Q: A tryptophan sits in a loop of the bacterial co-chaperonin GroES, right beside a lysine. How does this antibody Fv meet it?

Target: MSQIKPLSDYVLIEPMDSQTTTPSGIVIPDTAKEKPQQGRVIAAGPGKTEDGKTTPLQVAVGQVVMYKKWGGTEVRQEGKDYLLVKEEDILAIVEE

Starting design: VH: EVQLVQSGAEVKKPGSSVKVSCKASGGIFTDYDWSWVRQAPGQGLEWMGAIDPLEDITNYAQKFQGRVTITADESTSTAYMELSSLRSEDTAVYYCARMNPSGTAALYWGQGTLVTVSS VL: NFMLTQPHSVSESPGKTVTISCTRSSGLISRNKVQWYQQRPGSAPTTVIYENSKRFSGVPDRFSGSIDSSSNSASLTISGLKTEDEADYYCQSTTPGGSRIIFGGGTKLTVL

Here is the predicted structure of the unmutated complex.
């Protein structure tokens, strides 16, 4: 089975389901507009290379990140949907 | 009392563009995502794209990427869909819809706008 | 993307119960919420069920939605079938992250 290897400053994210509760168990009201999106980094590119210099990514495999609504390109791997997202569209790392 | 009122039917030639409007009432326009869905004669529903007017961002179905432009005017509570490089297979009824807060369900629908593309 | 497959047509007598299926081709049906829309001939769609099983405002309680993980499908069930229920019915779901809206092919319900 092929594995997706992101290039440049792309990151492969497994989206987390839209949550109706926060990690603390608080229910998010149906009337609240959902933002931002969250997901787990599954793979990461080497970083953007310009003029022979590579700038490493600020995110790493295993981290949970927040990313822009409708950011990225949907890709399918082994029957599961993932997103390829540029680092510039990643807003934050979610720490425990 | 939520209402979505769309612009009237249009007859277009191949290669031209069409812009359909959807005027919304009964809520705060920027609280919701707005989707566009079309239906060719005798066919099913086909999602074209959506706009989040609060964030001013759009999301287009792959099939329409490069030909569709969805915009919104908060001051008039109006969403717009423009489809360019029209072909005969673009003949359809075009619907706007107000999405639920999560953006996953169309809860209110416009009356539809028939666009006929013929020479 | 995945596909949502519905039967092309179903029919049943007034007063009876009909179930319209919606099977997801890849990925789990339970991962993303399923909606159901009714479209009477010549009319715009109207929303019947959203978020798997919630009835939209004004929808009679004889309409219900459910999810069956074992068959990877959603179902719309209409009990006490009335002639006014004769319409096309579409299921709809989203891709993960909510970035794409996917419709089923539609089911024509005939009430005999």
């Amino acid at each position: 089975m092929s594995q997706i290897k992101p290039l440049s400053d792309y990151v492969l994210i497994e989206p987390m389901d839209s949550q109706t509760t926060t990690p603390s168990g608080i229910v998010i009201p149906d009337t609240a507009k959902e933002k931002p999106q969250q997901g787990r980094v599954i793979a990461a590119g080497p970083g953007k290379t310009e003029d022979g210099k590579t700038t490493p990514l600020q995110v790493a495999v295993g981290q949970v990140v927040m990313y822009k609504k409708w950011g990225g390109t949907e890709v399918r791997q082994e029957g599961k949907d993932y997103l390829l997202v540029k680092e510039e569209d990643i807003l934050a790392i979610v720490e425990e | 009392e939520v209402q979505l009122v769309q612009s009237g039917a249009e007859v277009k030639k191949p290669g031209s563009s069409v812009k359909v409007s959807c005027k919304a009432s009964g809520g705060i326009f920027t609280d919701y995502d707005w989707s566009w869905v079309r239906q060719a004669p005798g066919q099913g529903l086909e999602w074209m794209g959506a706009i989040d007017p609060l964030e001013d961002i759009t999301n287009y179905a792959q099939k329409f990427q490069g030909r569709v432009t969805i915009t919104a005017d908060e001051s008039t509570s109006t969403a717009y869909m423009e489809l360019s490089s029209l072909r005969s297979e673009d003949t359809a009824v075009y619907y706007c819809a107000r999405m639920n807060p999560s953006g996953t369900a169309a809860l209110y629908w416009g009356q539809g706008t028939l666009v006929t593309v013929s020479s | 993307n995945f596909m949502l497959t519905q039967p092309h047509s179903v029919s049943e007598s007034p007063g009876k119960t009909v179930t319209i299926s919606c099977t997801r081709s890849s990925g789990l049906i339970s991962r993303n919420k399923v909606q159901w829309y009714q479209q009477r001939p010549g009319s715009a769609p109207t929303t019947v069920i959203y978020e798997n099983s919630k009835r939209f405002s004004g929808v009679p309680d004889r309409f219900s939605g459910s999810i069956d993980s074992s068959s990877n499908s959603a179902s719309l069930t209409i009990s006490g079938l009335k002639t006014e229920d004769e319409a096309d019915y579409y299921c709809q779901s989203t891709t993960p992250g909510g970035s794409r809206i996917i419709f089923g092919g539609g089911t024509k319900l005939t009430v005999l």

A: All the structures and binding effects described here are computed, and none is measured. Numbering is sequential along each chain, with no antibody scheme applied. The tryptophan is target W70, and heavy-chain D33, A50, D52, I57 and N59 gather around it. Both aspartates also form salt bridges with target K33 and K69, while the light-chain CDR3 reaches target P15, E74 and D81. This design is the first reference, and any variant ranked above the reference takes its place.

Q: Is heavy-chain D33->F a gain-of-affinity replacement?

A: No, it reduces predicted affinity. The CDR1 aspartate pairs with target K33 and K69 and rests against W70. The variant cannot be placed reliably on the target, but a plausible cost is that phenylalanine offers those lysines no opposite charge.

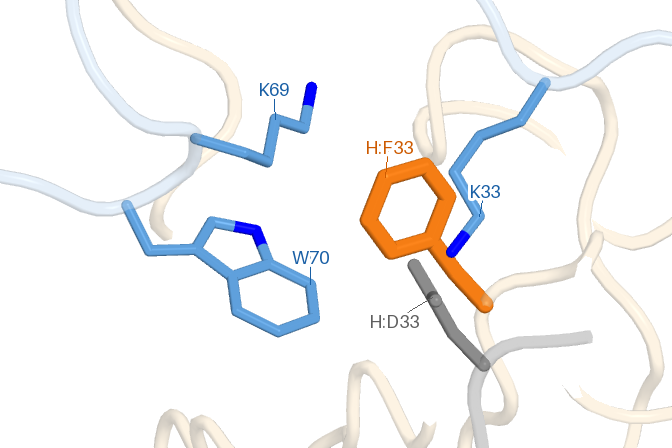
Heavy-chain D33->F with target K33, K69 and W70, showing the old side chain in gray, the new one in orange and the target residues in blue. Only one of the repeated predictions is pictured each time, with dashes for its possible hydrogen bonds; the text counts only contacts that most of the models share.

Q: Is the light-chain T95->N variant predicted to be the better binder?

A: No, it is predicted comparable, so the reference stays. Asparagine keeps this CDR3 position's hydrogen bond to target E74 and also leans on that residue. Elsewhere, a new backbone hydrogen bond to target Q37 may offset lost links to target R76 and D17.

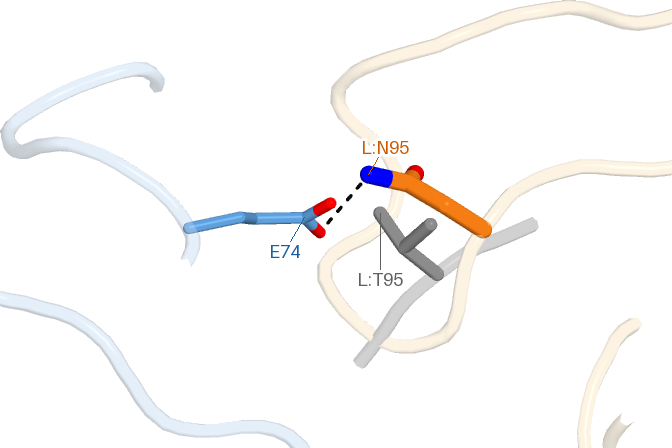
Light-chain T95->N with target E74.

Q: Hypothetically, would heavy-chain N59->F + P101->Y + light-chain R31->H + K54->Y make binding worse or better?

A: Worse, by prediction. In the reference, the heavy-chain pair touches target W70, D30 and T31, and the light-chain pair forms salt bridges with target D17 and D30. Giving up those charges may hurt, but no dependable binding geometry emerges and no single replacement can be blamed.

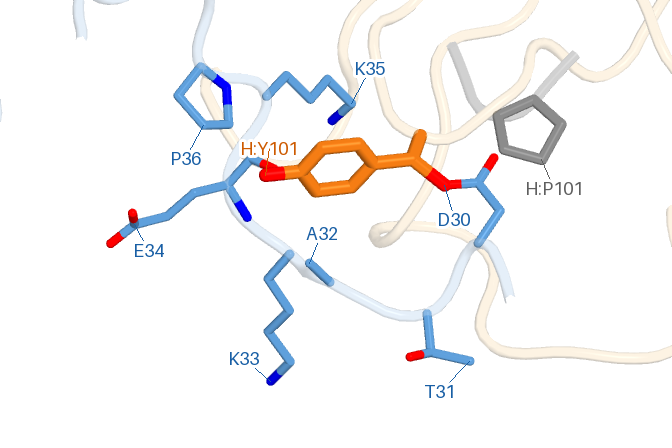
Heavy-chain P101->Y with the target stretch from D30 to P36.

Q: Say the binder carries heavy-chain D33->A + N59->R + light-chain R31->K + K54->D. Gain, loss, or no real change?

A: A predicted loss. The new contacts are uncertain, though the charges suggest a reason. Heavy-chain A33 cannot pair with target K33 and K69 as aspartate does, and light-chain D54 puts an acid where lysine pairs with target D30.

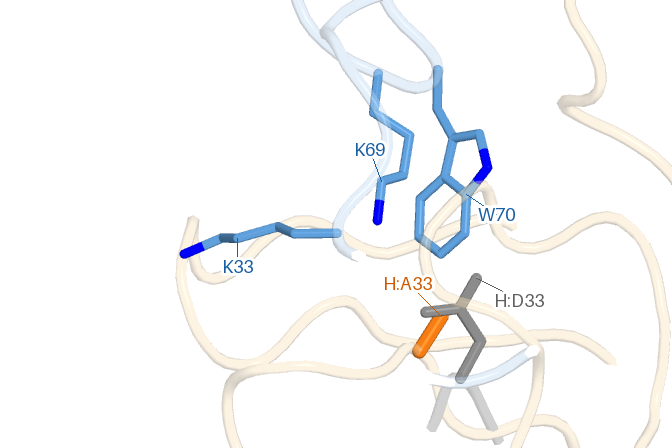
Heavy-chain D33->A with target K33, K69 and W70.

Q: Would light-chain E51->F bind better or worse than the reference?

A: Neither; it is modelled as about the same. The CDR2 glutamate lies near the like-charged target D30, which phenylalanine only grazes. Any relief from repulsion may be balanced by the loss of the salt bridge between light-chain R31 and target D17.

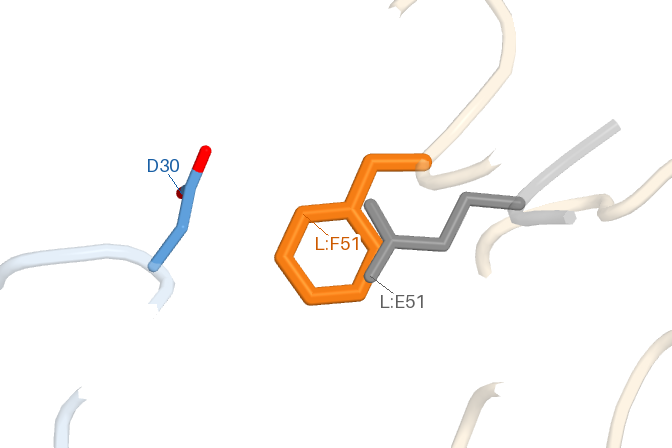
Light-chain E51->F with target D30.

Q: Does heavy-chain Y32->H raise affinity?

A: No, computed affinity is essentially unchanged. The CDR1 tyrosine only brushes target K33, and histidine is similarly peripheral to target T31 and K33. The binder shifts, so that heavy-chain P101 meets target K33 while some contact with target K69 and D17 goes.

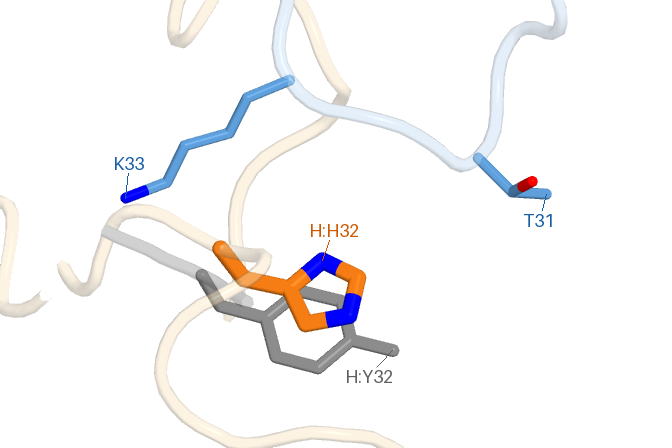
Heavy-chain Y32->H with target T31 and K33.

Q: Is light-chain G97->S predicted to be the better binder here?

A: Yes, it is predicted better and becomes the reference. Glycine in this CDR3 position scarcely reaches target P15, Q37 and Y67. Serine hydrogen-bonds to target E74 through both backbone and side chain, and sits against E74 and L83. That closer fit to the strands probably outweighs light-chain P96 losing contact with target P15.

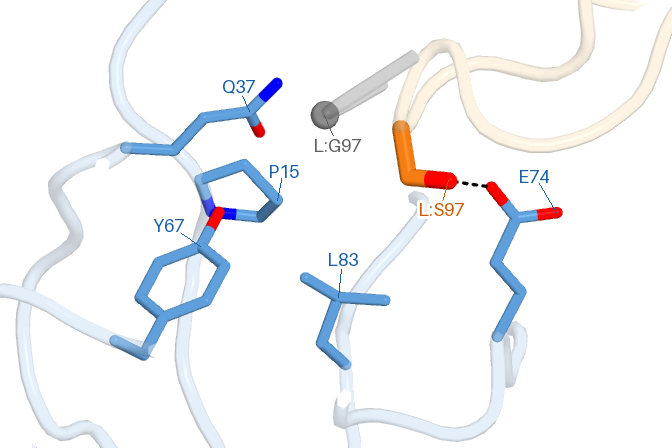
Light-chain G97->S with target P15, Q37, Y67, E74 and L83.

Q: Would heavy-chain D52->W + L54->Y + I57->Y + P101->R make this binder worse or better?

A: Far worse, in the prediction, with no trustworthy placement on the target. Heavy-chain D52 bridges to target K33 and K69 and joins heavy-chain I57 against K69 and W70, whereas the other two positions make only glancing contact. Removing the acid while crowding CDR2 with aromatic rings is a likely cause, though the effects cannot be separated.

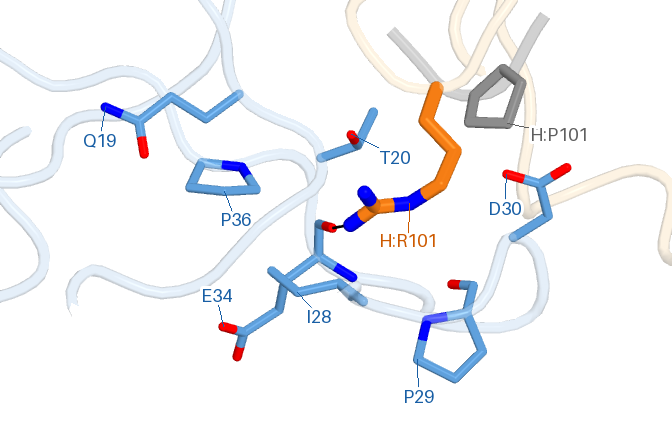
Heavy-chain P101->R with target Q19, T20, I28, P29, D30, E34 and P36.

Q: Suppose it has heavy-chain Y32->D + light-chain T95->K + S97->M + G98->K. Gain, loss, or no real change?

A: No real change is predicted. Heavy-chain position 32 loses a backbone hydrogen bond to target K33, and light-chain positions 95 and 97 lose their hydrogen bonds to target E74. In a shifted arrangement, light-chain M97 spreads over the target strands, light-chain K98 meets target W70, G72 and L83, and heavy-chain Q62 bonds to E74. The exchanges appear to cancel.

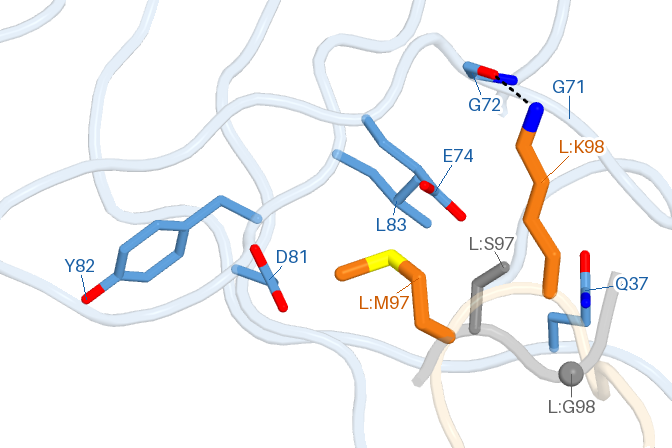
Light-chain S97->M + G98->K with target Q37, G71, G72, E74, D81, Y82 and L83.

Q: Would light-chain P96->V + G98->K bind better or worse than the reference?

A: Better, as modelled, and both replacements join light-chain S97 in the reference. Proline rests on target D81, while valine also covers P15 and E74 and makes a backbone hydrogen bond to E74. Lysine adds a salt bridge to target E34 where glycine has no lasting contact. Either or both could explain the gain, which comes despite light-chain R31 now lying near the like-charged target K80.

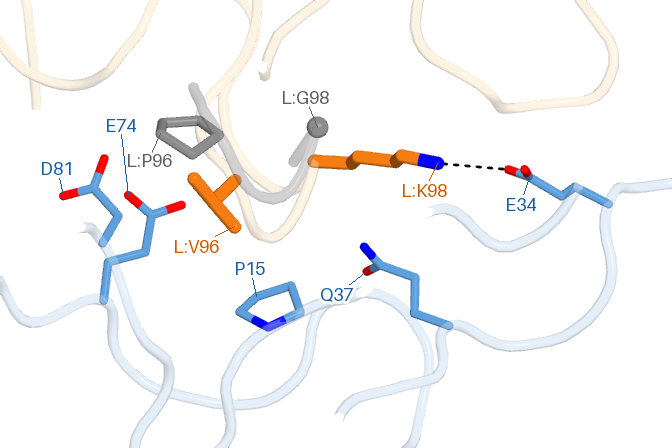
Light-chain P96->V + G98->K with target P15, E34, Q37, E74 and D81.

Q: Is heavy-chain D31->F + P53->A + S102->D + light-chain S26->I a gain-of-affinity combination?

A: No, predicted affinity falls sharply. All four original residues merely skim the target. Heavy-chain F31 settles on target T31, but heavy-chain A53 and D102 hold no stable contact. Heavy-chain I57 also comes away from target K69, and light-chain S99 from target W70, so the damage may be partly indirect.

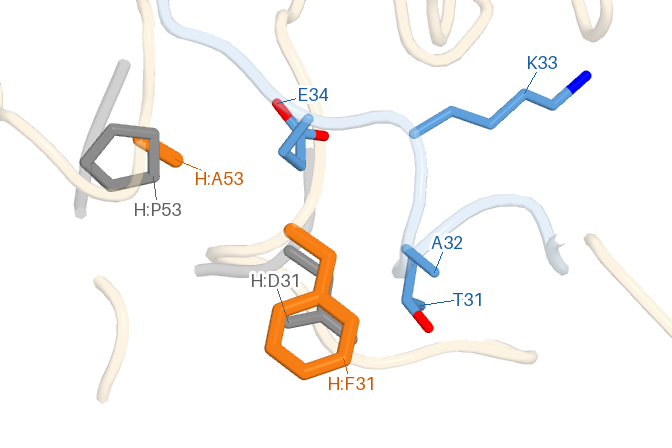
Heavy-chain D31->F + P53->A with target T31, A32, K33 and E34.

Q: Is heavy-chain N59->S + light-chain S26->R + R31->Q + V96->L predicted to be the better binder?

A: Yes, it is predicted far better, and all four enter the reference. Light-chain L96 keeps valine's contacts and extends to target Y82 and L83. Light-chain Q31 removes the positive charge beside target K80, lies against K80 and D81, and trades a hydrogen bond to the target P15 backbone for one to that of D81. Heavy-chain S59 still touches target W70, while light-chain R26 has no persistent partner. Leucine and glutamine look the likeliest contributors, although neither is isolated, and light-chain T95 and S97 give up bonds to target E74.

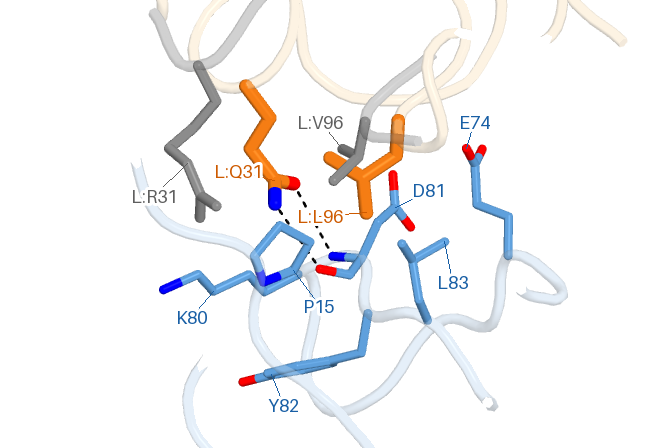
Light-chain V96->L + R31->Q with target P15, E74, K80, D81, Y82 and L83.

Q: Hypothetically, would light-chain S97->G make binding worse or better?

A: Worse, as computed. Serine now rests against target L83, and glycine exchanges that for a backbone hydrogen bond to target Q37. Serine thus outranks glycine in two settings, and its contact with L83 in both suggests why.

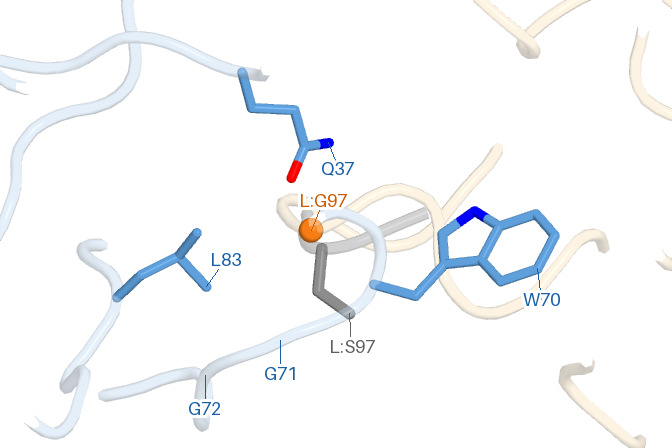
Light-chain S97->G with target Q37, W70, G71, G72 and L83.

Q: Say heavy-chain I57->Y + light-chain S99->V go in. Gain, loss, or no real change?

A: A loss is expected. Tyrosine keeps isoleucine's contacts with target K69 and W70 and adds K68, while valine touches W70 as serine does. However, heavy-chain D52 parts from target W70 and heavy-chain P101 from target T31, so the added bulk may disturb the neighbours.

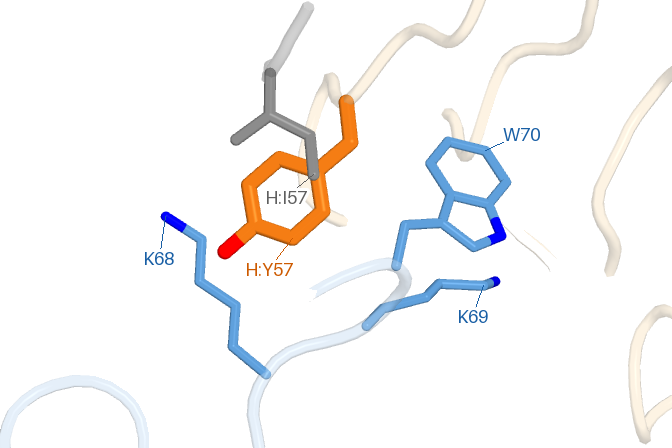
Heavy-chain I57->Y with target K68, K69 and W70.

Q: Would light-chain S97->M bind better or worse than the reference?

A: Far worse, according to the prediction. Serine lies against target L83, whereas methionine also reaches Y67, W70, G71 and G72 and makes a backbone hydrogen bond to E74. These contacts do not explain the drop. Methionine is tolerated in the earlier combination with a shifted arrangement, so it may fit poorly only in this setting.

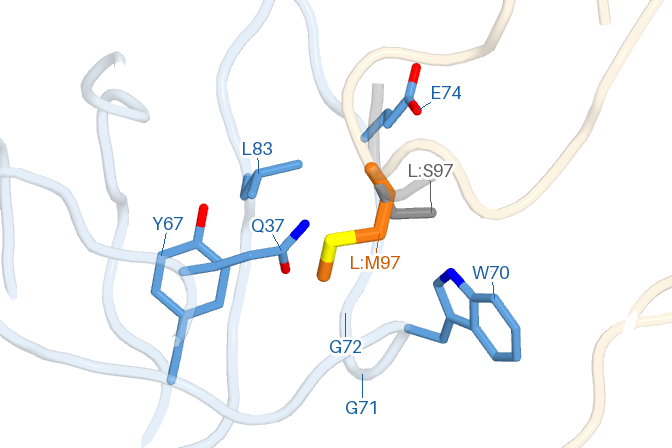
Light-chain S97->M with target Q37, Y67, W70, G71, G72, E74 and L83.

Q: Does light-chain L28->S + S99->T improve affinity?

A: No, modelled affinity drops steeply. The CDR1 leucine lightly skirts target R76, G79, K80 and D81, and serine keeps no regular contact there. Threonine stays on target W70. Hydrogen bonds to target E74 return, but light-chain S97 leaves target L83. Leucine may support the loops, or threonine's branching may fit badly; this pair cannot distinguish the two.

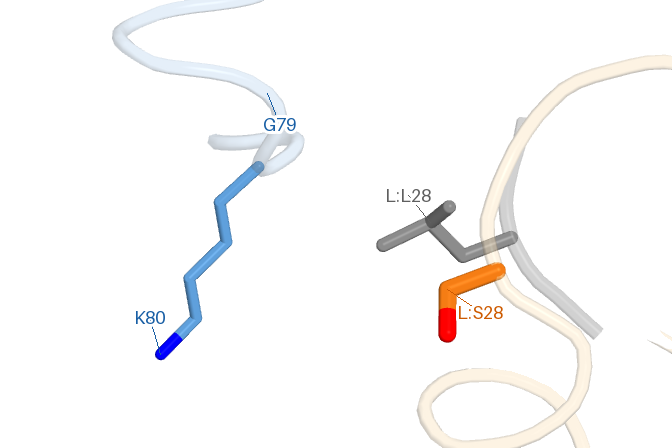
Light-chain L28->S with target G79 and K80.

Q: Which design ranks best overall?

A: The one carrying heavy-chain N59->S + light-chain S26->R + R31->Q + P96->L + G97->S + G98->K, which is predicted to bind far better than the start and has a confidently modelled interface.

Final design: VH: EVQLVQSGAEVKKPGSSVKVSCKASGGIFTDYDWSWVRQAPGQGLEWMGAIDPLEDITSYAQKFQGRVTITADESTSTAYMELSSLRSEDTAVYYCARMNPSGTAALYWGQGTLVTVSS VL: NFMLTQPHSVSESPGKTVTISCTRSRGLISQNKVQWYQQRPGSAPTTVIYENSKRFSGVPDRFSGSIDSSSNSASLTISGLKTEDEADYYCQSTTLSKSRIIFGGGTKLTVL

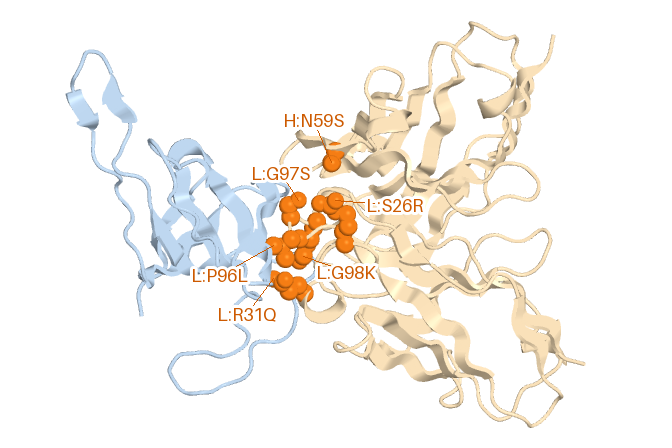
The whole final complex, with the target in pale blue, the binder in pale orange and the side chains that differ from the start as orange spheres.

Q: What does this target want from a binder?

A: The predictions favor acids at heavy-chain 33 and 52 to pair with target K69, and modest side chains around target W70: heavy-chain A50, I57 and S59, with light-chain S99. Heavy-chain T30, P101 and S102 hold the target loop from T31 to E34.

On the target strands, they favor a hydrophobic leucine at light-chain 96, a small serine at light-chain 97 against L83, and a neutral, polar glutamine at light-chain 31 beside K80 and D81. Light-chain K98 adds a backbone hydrogen bond to target W70. Of the retained replacements, only serine at light-chain 97 is supported on its own.

The predictions argue against phenylalanine at heavy-chain 33, and against glycine or methionine at light-chain 97 in this final setting. Combinations that remove the heavy-chain acids, put aromatic rings around target W70, or shrink light-chain L28 while branching light-chain 99 also rank lower. Extra contacts alone do not ensure better predicted binding.